Researcher: An isoleucine on one of the target's helices sits at the heart of this site. The target is a RimJ/RimL family N-acetyltransferase from Paraliobacillus ryukyuensis, and the binder is a nanobody, numbered sequentially.

Target: MKLTGDQLKVTQLTEKHVRLLLRHRLDFFREFNIPYEKSWPSNAISIALPLYYDQLLKKEQSNLFGPCMIQLLLTNQIIGEFNLKQIDHCIEIGYHIFPRHRNNGYATEALKLVCKYIDQIKEIDLIRAYCYKNNKISLHILKKIGFQIKIIEDVITLERGKEA

Starting binder: QVQLVESGGGLVQAGDSLRVSCAGSGFTSSTTVMGWFRQAPGKEREFVASIDSKPIASYADSVRGRFTISRDNAESMMYLQMNSLKPEDTAVYYCAAIDREGFFGFDPDGSLYWGQGTQVTVSS

Modelled complex:
């Protein structure tokens, strides 16, 4: 999966990406000509990368979903991350834009790109997201894109049906 | 409310074995990945091992074959058995866990929980 928008691209990590990140992180930035980013990958992605890598090596499905990097088109700089996991006919999504890159519309653009891509997948009926109750910005963005609140706890569950 | 508490660190000789433990509490039913990281003085925190709820484990190349991660979901415990310890294994070892498989919007570090760390020192 590689999605290109107006200002950014969302690229799912390949076997080669993950192999370099796990073996020697600096080789990843050098090999792919990506400006060095101390904050990437996040700890949440890092704990999951080895398991994702093992799934990639098994080659069980051609449509395996997983972690993605979000990059600026102009500079190739990584500005955040996206993650996708399929559970039956649902894709759960998570995203994060590094604090210094927020308030530029990047989260909204990345979400629109990914949701539009998922809408084209025949086998998927539902997109699910989670948001902390006090995260008003993400909650607003998710609702604007068509997500509906389903569960209200400290973590809010939102769901979006497929666009026809 | 997720809390992680490490124990079992200490001082050992090169070639010795040591087992560190992580006691967890406050998880919802959606916790799916736990793991160990370590940080030596003056170095960045690095991945050691992770394990999911099935359980399927994965390891950093530097510890593969020497370290074994396991978990006991009934007791909410995770373990790291460290055999054939080397001086370069000296570090603070941190337990980590992702609740709800790490899918949170806006702040992914807010979905990752850490213990306080336990010191492992391997003398030559």
């Amino acid at each position: 999966m590689k999605l290109t928008g107006d200002q950014l691209k969302v690229t799912q990590l390949t076997e080669k990406h993950v192999r370099l990140l796990l073996r020697h992180r600096l080789d990843f930035f050098r090999e792919f000509n990506i400006p060095y980013e101390k904050s990437w990958p996040s700890n949440a992605i890092s704990i999951a990368l080895p398991l994702y890598y093992d799934q990639l090596l098994k080659k069980e499905q051609s449509n395996l979903f997983g972690p993605c990097m979000i990059q600026l088109l102009l500079t190739n700089q990584i500005i955040g991350e996206f993650n996708l996991k399929q559970i039956d006919h649902c894709i759960e999504i998570g995203y994060h834009i590094f604090p210094r890159h927020r308030n530029n519309g990047y989260a909204t653009e990345a979400l629109k790109l990914v949701c539009k891509y998922i809408d084209q997948i025949k086998e998927i009926d539902l997109i699910r997201a989670y948001c902390y109750k006090n995260n008003k910005i993400s909650l607003h963005i998710l609702k604007k894109i068509g997500f509906q609140i389903k569960i209200i706890e400290d973590v809010i569950t939102l769901e979006r049906g497929k666009e026809a | 409310q997720v809390q992680l508490v490490e124990s079992g660190g200490g001082l050992v000789q090169a070639g010795d074995s040591l087992r560190v433990s992580c006691a967890g509490s406050g998880f919802t039913s959606s916790t799916t990945v736990m793991g160990w990281f370590r940080q030596a003085p003056g170095k960045e925190r690095e991945f050691v091992a992770s394990i999911d709820s099935k359980p399927i484990a994965s390891y950093a190349d530097s510890v593969r074959g020497r370290f074994t991660i396991s978990r006991d979901n009934a007791e909410s415990m995770m373990y790291l058995q460290m055999n054939s310890l080397k001086p370069e294994d000296t570090a603070v070892y941190y337990c980590a866990a992702i609740d709800r498989e790490g899918f949170f919007g806006f702040d992914p570090d807010g979905s990752l929980y850490w213990g306080q760390g336990t010191q492992v020192t391997v003398s030559s």

Modeller: That is target I47, contacted by binder V33, F37, S50, I98 and L112. The binder's CDR3 loop also reaches target K85, H96, Y130 and Y132. Every structure and outcome here is computed, not measured in an assay.

Researcher: Each trial makes swaps in the binder's best version so far, the parent sequence. Are S58N, F104I and S111I worth it?

Modeller: Probably, yes; a gain in binding is predicted. In CDR2, N58 keeps serine's contact with target P50, adds L22 and L49, and hydrogen-bonds to the S46 backbone. In CDR3, position 104 leaves target Y130 and V155, and I111 makes no lasting contact. The asparagine may help, but no swap is isolated. All three carry forward.

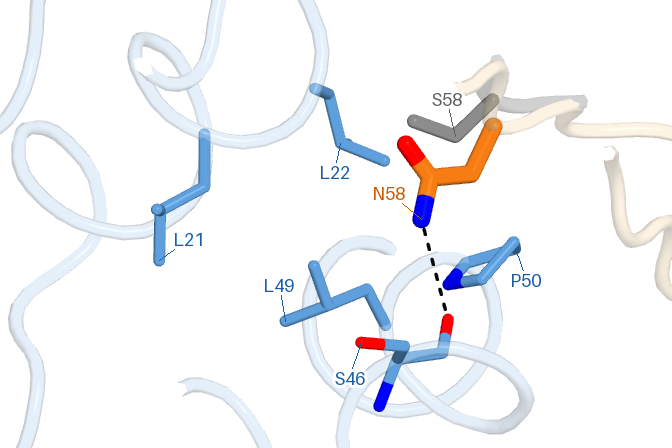
S58N near target L22, S46, L49 and P50, with the old side chain gray, the new one orange and the target blue. The close-ups each come from a single predicted structure, whose polar contacts are dashed; the text counts only contacts that most of the models share.

Researcher: Is P108L expected to increase affinity?

Modeller: Yes, a large increase is expected. The CDR3 proline makes backbone hydrogen bonds with target N43 and A44 and lies against H96. Leucine packs against N43 and A44 instead, while binder F106 gains target I45 and binder D61 forms a salt bridge with R25. Releasing proline's backbone constraint may let the loop settle better. L108 joins the parent sequence.

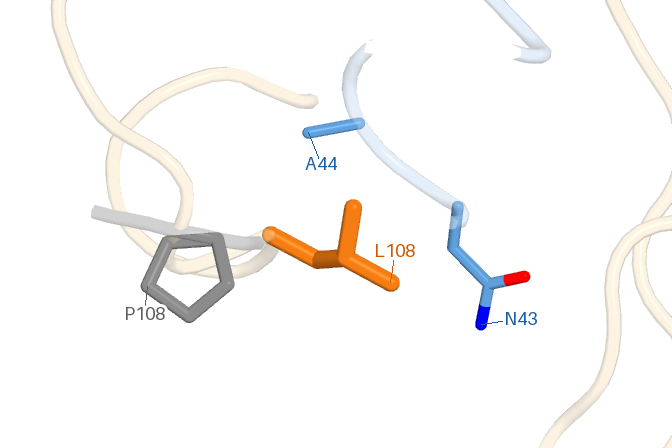
P108L beside target N43 and A44.

Researcher: Do E101Q and F106L make a better or a worse binder?

Modeller: A far worse one, by prediction. Position 101 only grazes the target either way. F106, though, nestles between the target's helix at A44 and I45 and its strands at E81 to N83 and G94 to H96. Leucine keeps only G94 and Y95, suggesting it fills that space poorly.

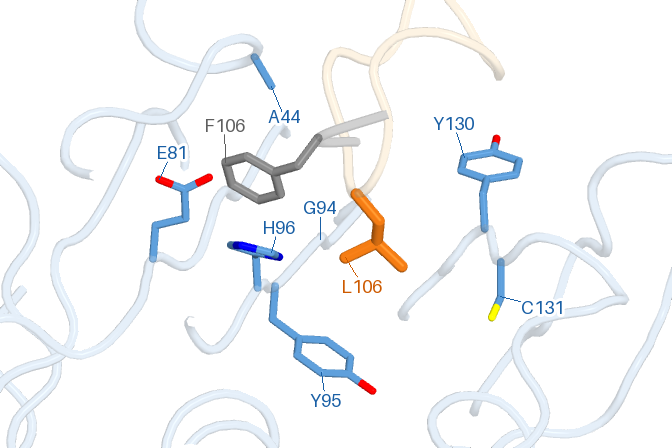
F106L among target A44, E81, G94, Y95 and H96.

Researcher: Would K54S with E101R be an upgrade?

Modeller: No, a large predicted downgrade. In CDR2, K54 trades its salt bridge to target D54 for serine's hydrogen bond, although it also sheds a like-charge approach to target K58. R101 merely brushes target Y130. Either charge change could be responsible.

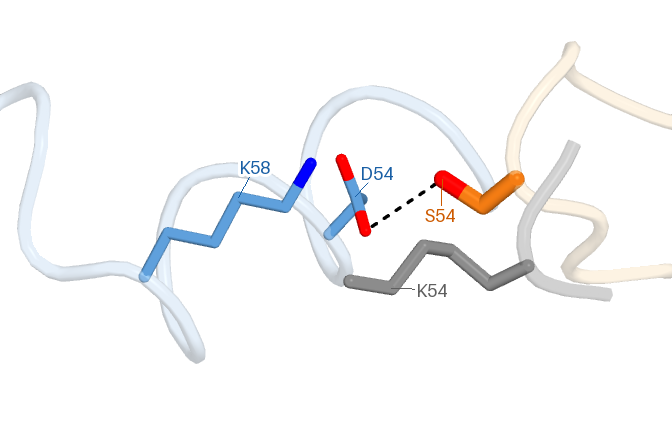
K54S near target D54 and K58.

Researcher: True or false: V33M, G102W and I104R would impair recognition?

Modeller: True, severely, in the prediction. M33 in CDR1 exchanges target I47 for A48, W102 adds bulk against A48 and K85, and R104 loses K85 and E92, keeping Y130. The binder shifts position, perhaps to accommodate the larger side chains.

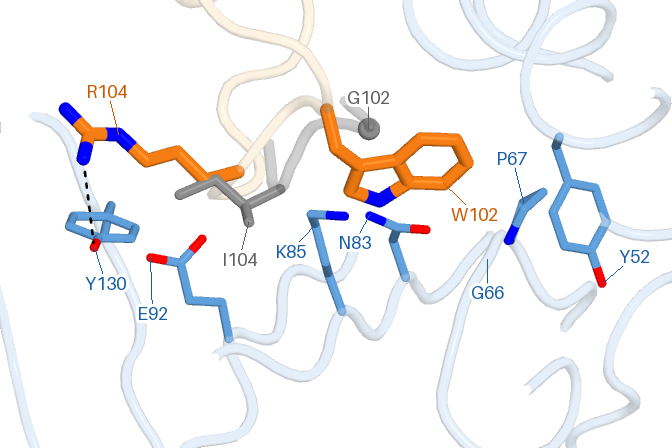
I104R and G102W near target K85, E92 and Y130.

Researcher: Would G35D with A96P be a gain or a loss?

Modeller: A large predicted loss. Both original residues are small and lie at the fringe of target I47. The variant has no reliable docking arrangement, so contacts cannot explain it. An enclosed charge or a proline in a strand could disturb the nanobody's fold.

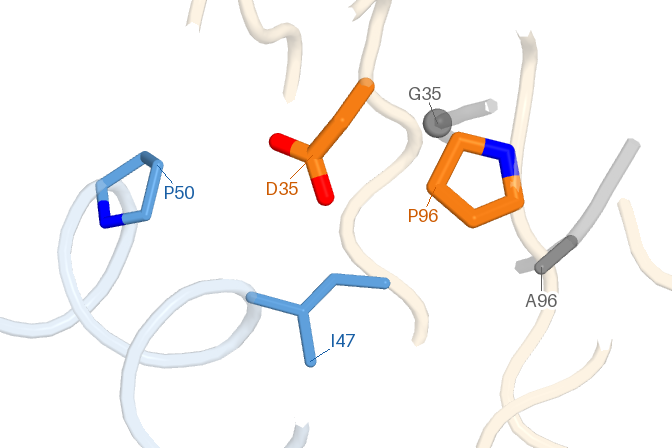
G35D and A96P near target I47 and P50.

Researcher: Is D109E worth making?

Modeller: Probably not; binding is predicted to fall sharply. D109 in CDR3 has no lasting target contact, whereas glutamate hydrogen-bonds to N43. But binder F106 loses target I45 and E81, and the D61 salt bridge goes. Aspartate may support the loop's shape.

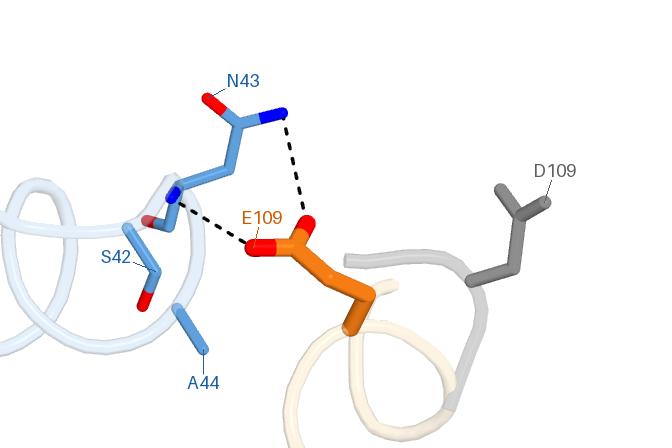
D109E beside target S42, N43 and A44.

Researcher: Should F106S raise affinity?

Modeller: No, a large decrease is expected. Serine hydrogen-bonds to the backbone of target Y130 but gives up all the ring's packing between helix and strands. This lone swap suggests that a small polar group cannot replace that buried surface.

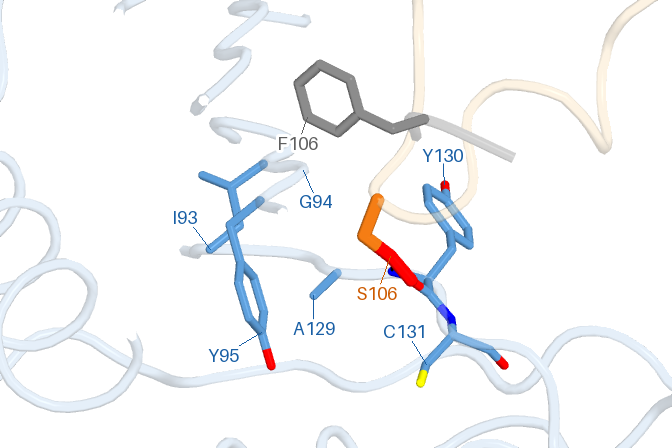
F106S near target G94, Y95 and Y130.

Researcher: Do I111T and L112P leave the binder better or worse?

Modeller: Far worse, as modelled. In the parent sequence these CDR3 residues rest on target A44 and I47. The variant cannot be placed with confidence. Lost hydrophobic cover and proline's restricted backbone are both plausible causes.

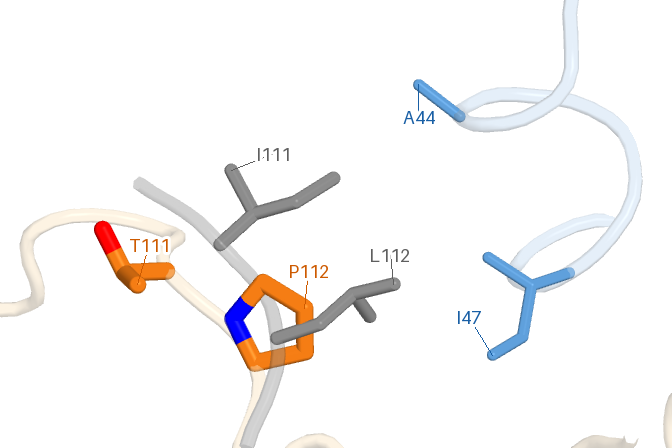
I111T and L112P overlaid on the parent sequence's pose, by target A44 and I47.

Researcher: Suppose D107F goes in. Is that an upgrade?

Modeller: No, a steep downgrade is predicted. D107 hydrogen-bonds to target Y132 and lies against it. Phenylalanine cannot make that bond and contacts G94 instead, while binder F106 loses target H96 and L108 loses N43. The aspartate probably helps position this stretch of CDR3.

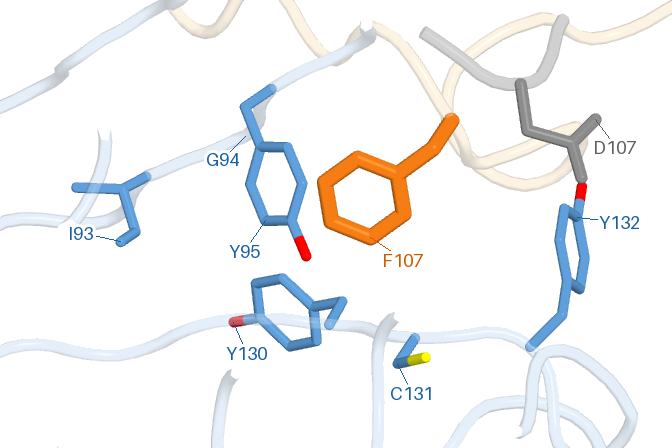
D107F near target G94 and Y132.

Researcher: I56V with D109N would impair recognition: true or false?

Modeller: True; a large impairment is predicted. In CDR2, I56 spans target P50, Y53 and D54, but the shorter valine reaches only P50. N109, like aspartate, has no lasting target contact. Lost packing may matter, though D109E shows that position 109 is sensitive too.

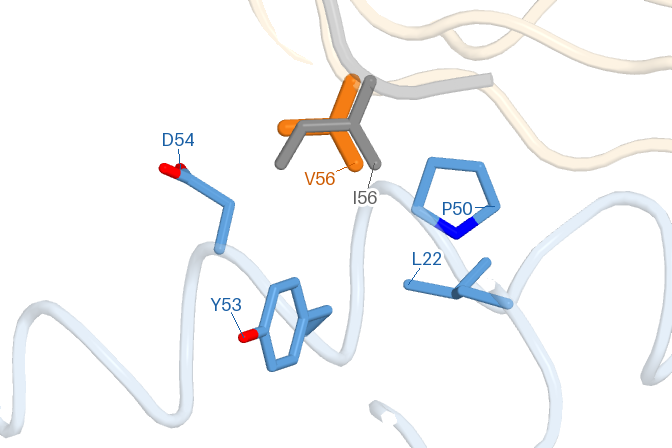
I56V near target P50, Y53 and D54.

Researcher: Are S50D, I56T and E101V a gain or a loss?

Modeller: A heavy predicted loss, with no dependable pose. S50 in CDR2 donates hydrogen bonding to the backbone of target S46 and I47, which charged aspartate cannot. Threonine also makes position 56 smaller and more polar, and V101 removes a peripheral charge. Their shares remain unknown.

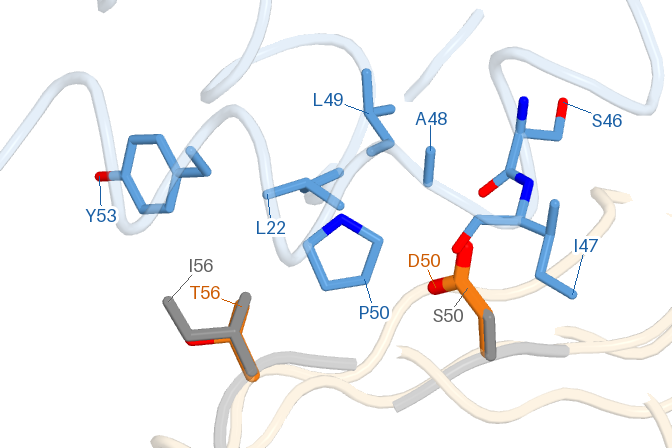
S50D and I56T overlaid on the parent sequence's pose, by target S46, I47, P50 and Y53.

Researcher: What about S50D, G102L and L112P? Worth it?

Modeller: Probably not; predicted binding drops steeply, again without a trustworthy pose. S50 and L112 both touch target I47 in the parent sequence, while G102 skims L51 and K85. Disrupting the contacts around I47 is a plausible cause, but neither S50D nor L112P appears alone.

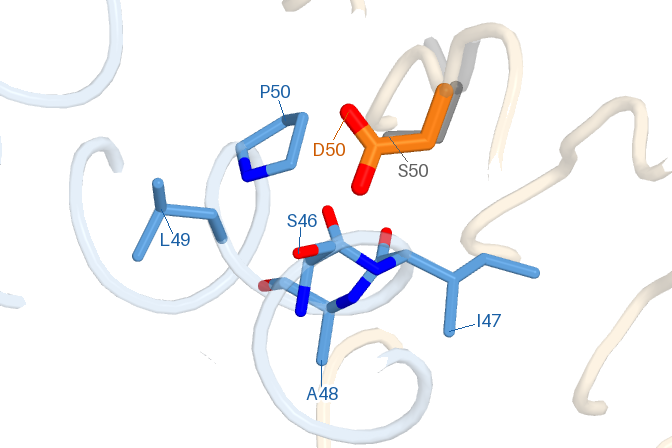
S50D overlaid on the parent sequence's pose, by target S46 and I47.

Researcher: Are D52S and I104V expected to increase affinity?

Modeller: Yes, an increase is expected. In CDR2, D52 sits near the like charge of target D54. Serine hydrogen-bonds to that residue and keeps P50, although binder K54 loses its salt bridge. V104 retains target E92 and exchanges K85 and Y130 for I93. Relieved repulsion is a reasonable inference, but valine may contribute. Both enter the parent sequence.

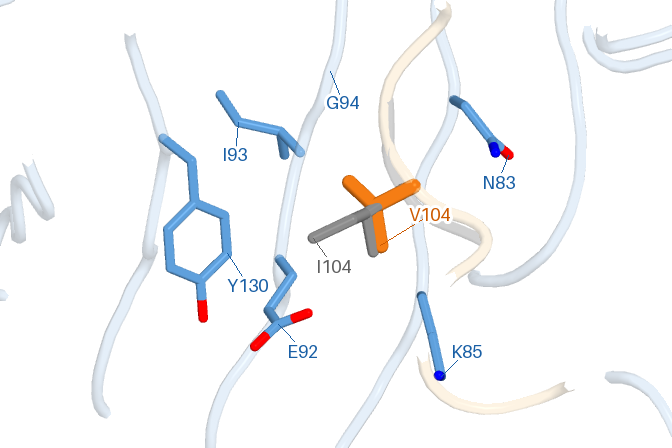
I104V near target K85, E92, I93 and Y130.

Researcher: Do A57W, E101R and F106W give a better or a worse binder?

Modeller: A far worse one is predicted. Position 57 stays marginal, and R101 loses a backbone hydrogen bond to target K85. W106 only brushes I93, G94 and Y130, so tryptophan may be too large for phenylalanine's niche.

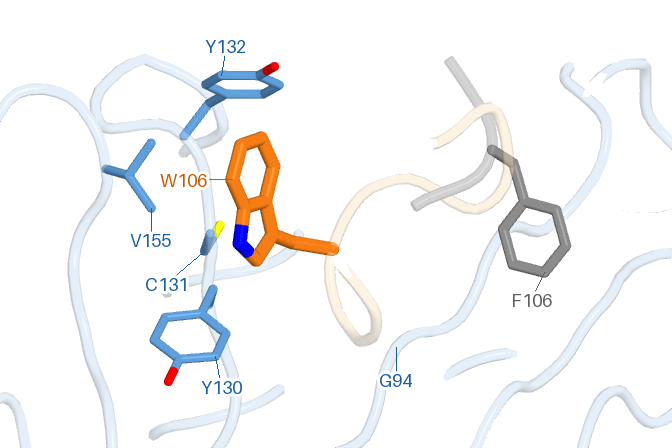
F106W near target G94, Y130 and Y132.

Researcher: Would N58F be an upgrade?

Modeller: No, more of a wash in the prediction. The ring keeps target L22 and P50 and adds packing with L21, P41, S46 and L49, but forfeits the hydrogen bond to S46. These effects may cancel. N58 stays.

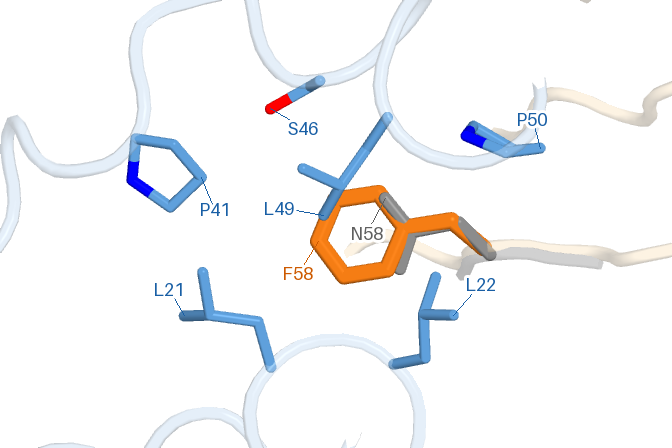
N58F among target L21, L22, P41, S46, L49 and P50.

Researcher: True or false: I51V and A57Y would impair recognition?

Modeller: False; predicted recognition holds steady. Before and after, both CDR2 positions only skim target P50, and 57 also L22, which probably explains the tolerance. Neither swap is kept.

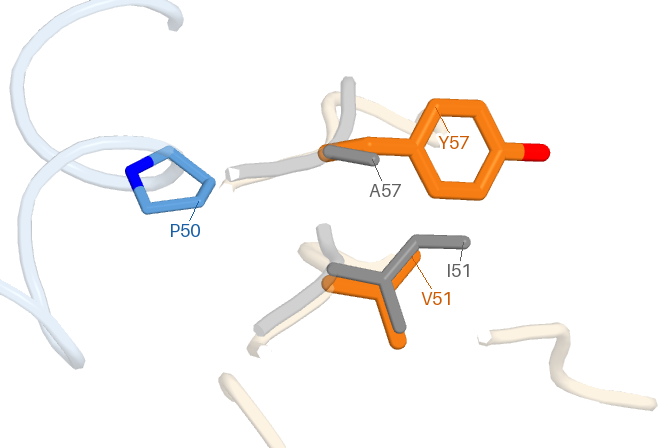
I51V and A57Y near target P50.

Researcher: Would F106Y with L108I be a gain or a loss?

Modeller: A predicted loss. I108 preserves leucine's contacts with target N43 and A44, but Y106 touches only G94 and Y130. Its added hydroxyl may not suit the niche, though isoleucine could also alter the loop.

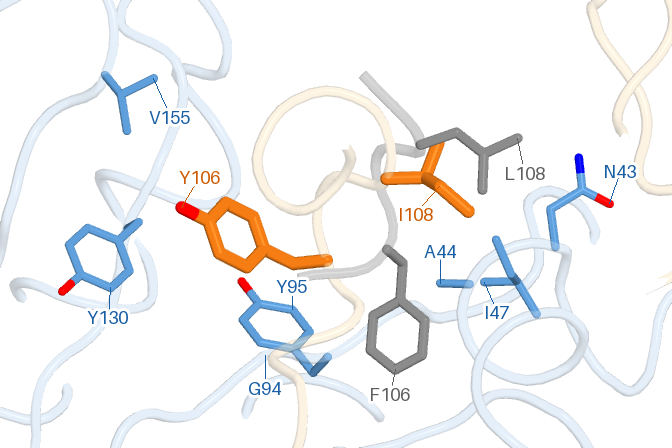
F106Y and L108I near target N43, A44, G94 and Y130.

Researcher: Which design is best overall?

Modeller: The one carrying D52S, S58N, F104V, P108L and S111I. It is predicted to bind far better than the start, with a confidently modelled interface.

Final binder: QVQLVESGGGLVQAGDSLRVSCAGSGFTSSTTVMGWFRQAPGKEREFVASISSKPIANYADSVRGRFTISRDNAESMMYLQMNSLKPEDTAVYYCAAIDREGFVGFDLDGILYWGQGTQVTVSS

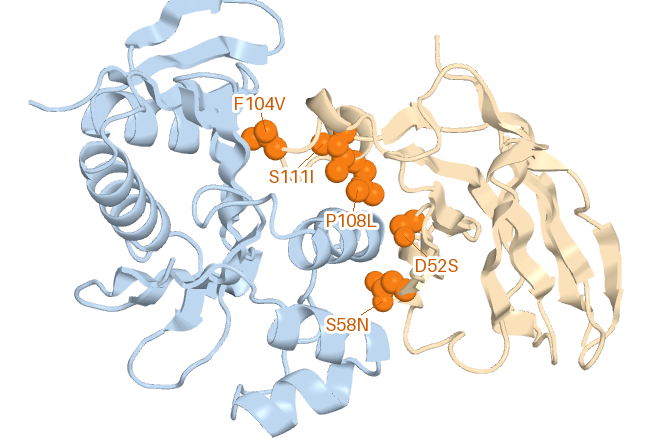
The final complex, with the target pale blue, the binder pale orange and the changed side chains as orange spheres.

Researcher: What does this target want from a binder?

Modeller: The predictions favor phenylalanine at binder 106 between helix and strands, leucine at 108 against target N43 and A44, and aspartate at 107 bonding to Y132. Along the helix, the best design has a small hydrogen-bond donor at 50, hydrophobic I56 and L112, and neutral S52 facing target D54. It puts compact V104 on the strands, and position 58 takes asparagine or phenylalanine.

They disfavor replacing F106 or D107, and changing D109 even though it makes no lasting contact. With less certainty, since the swaps come in groups, they also argue against acids or prolines around target I47, bulky residues at 102, and giving up K54 or E101.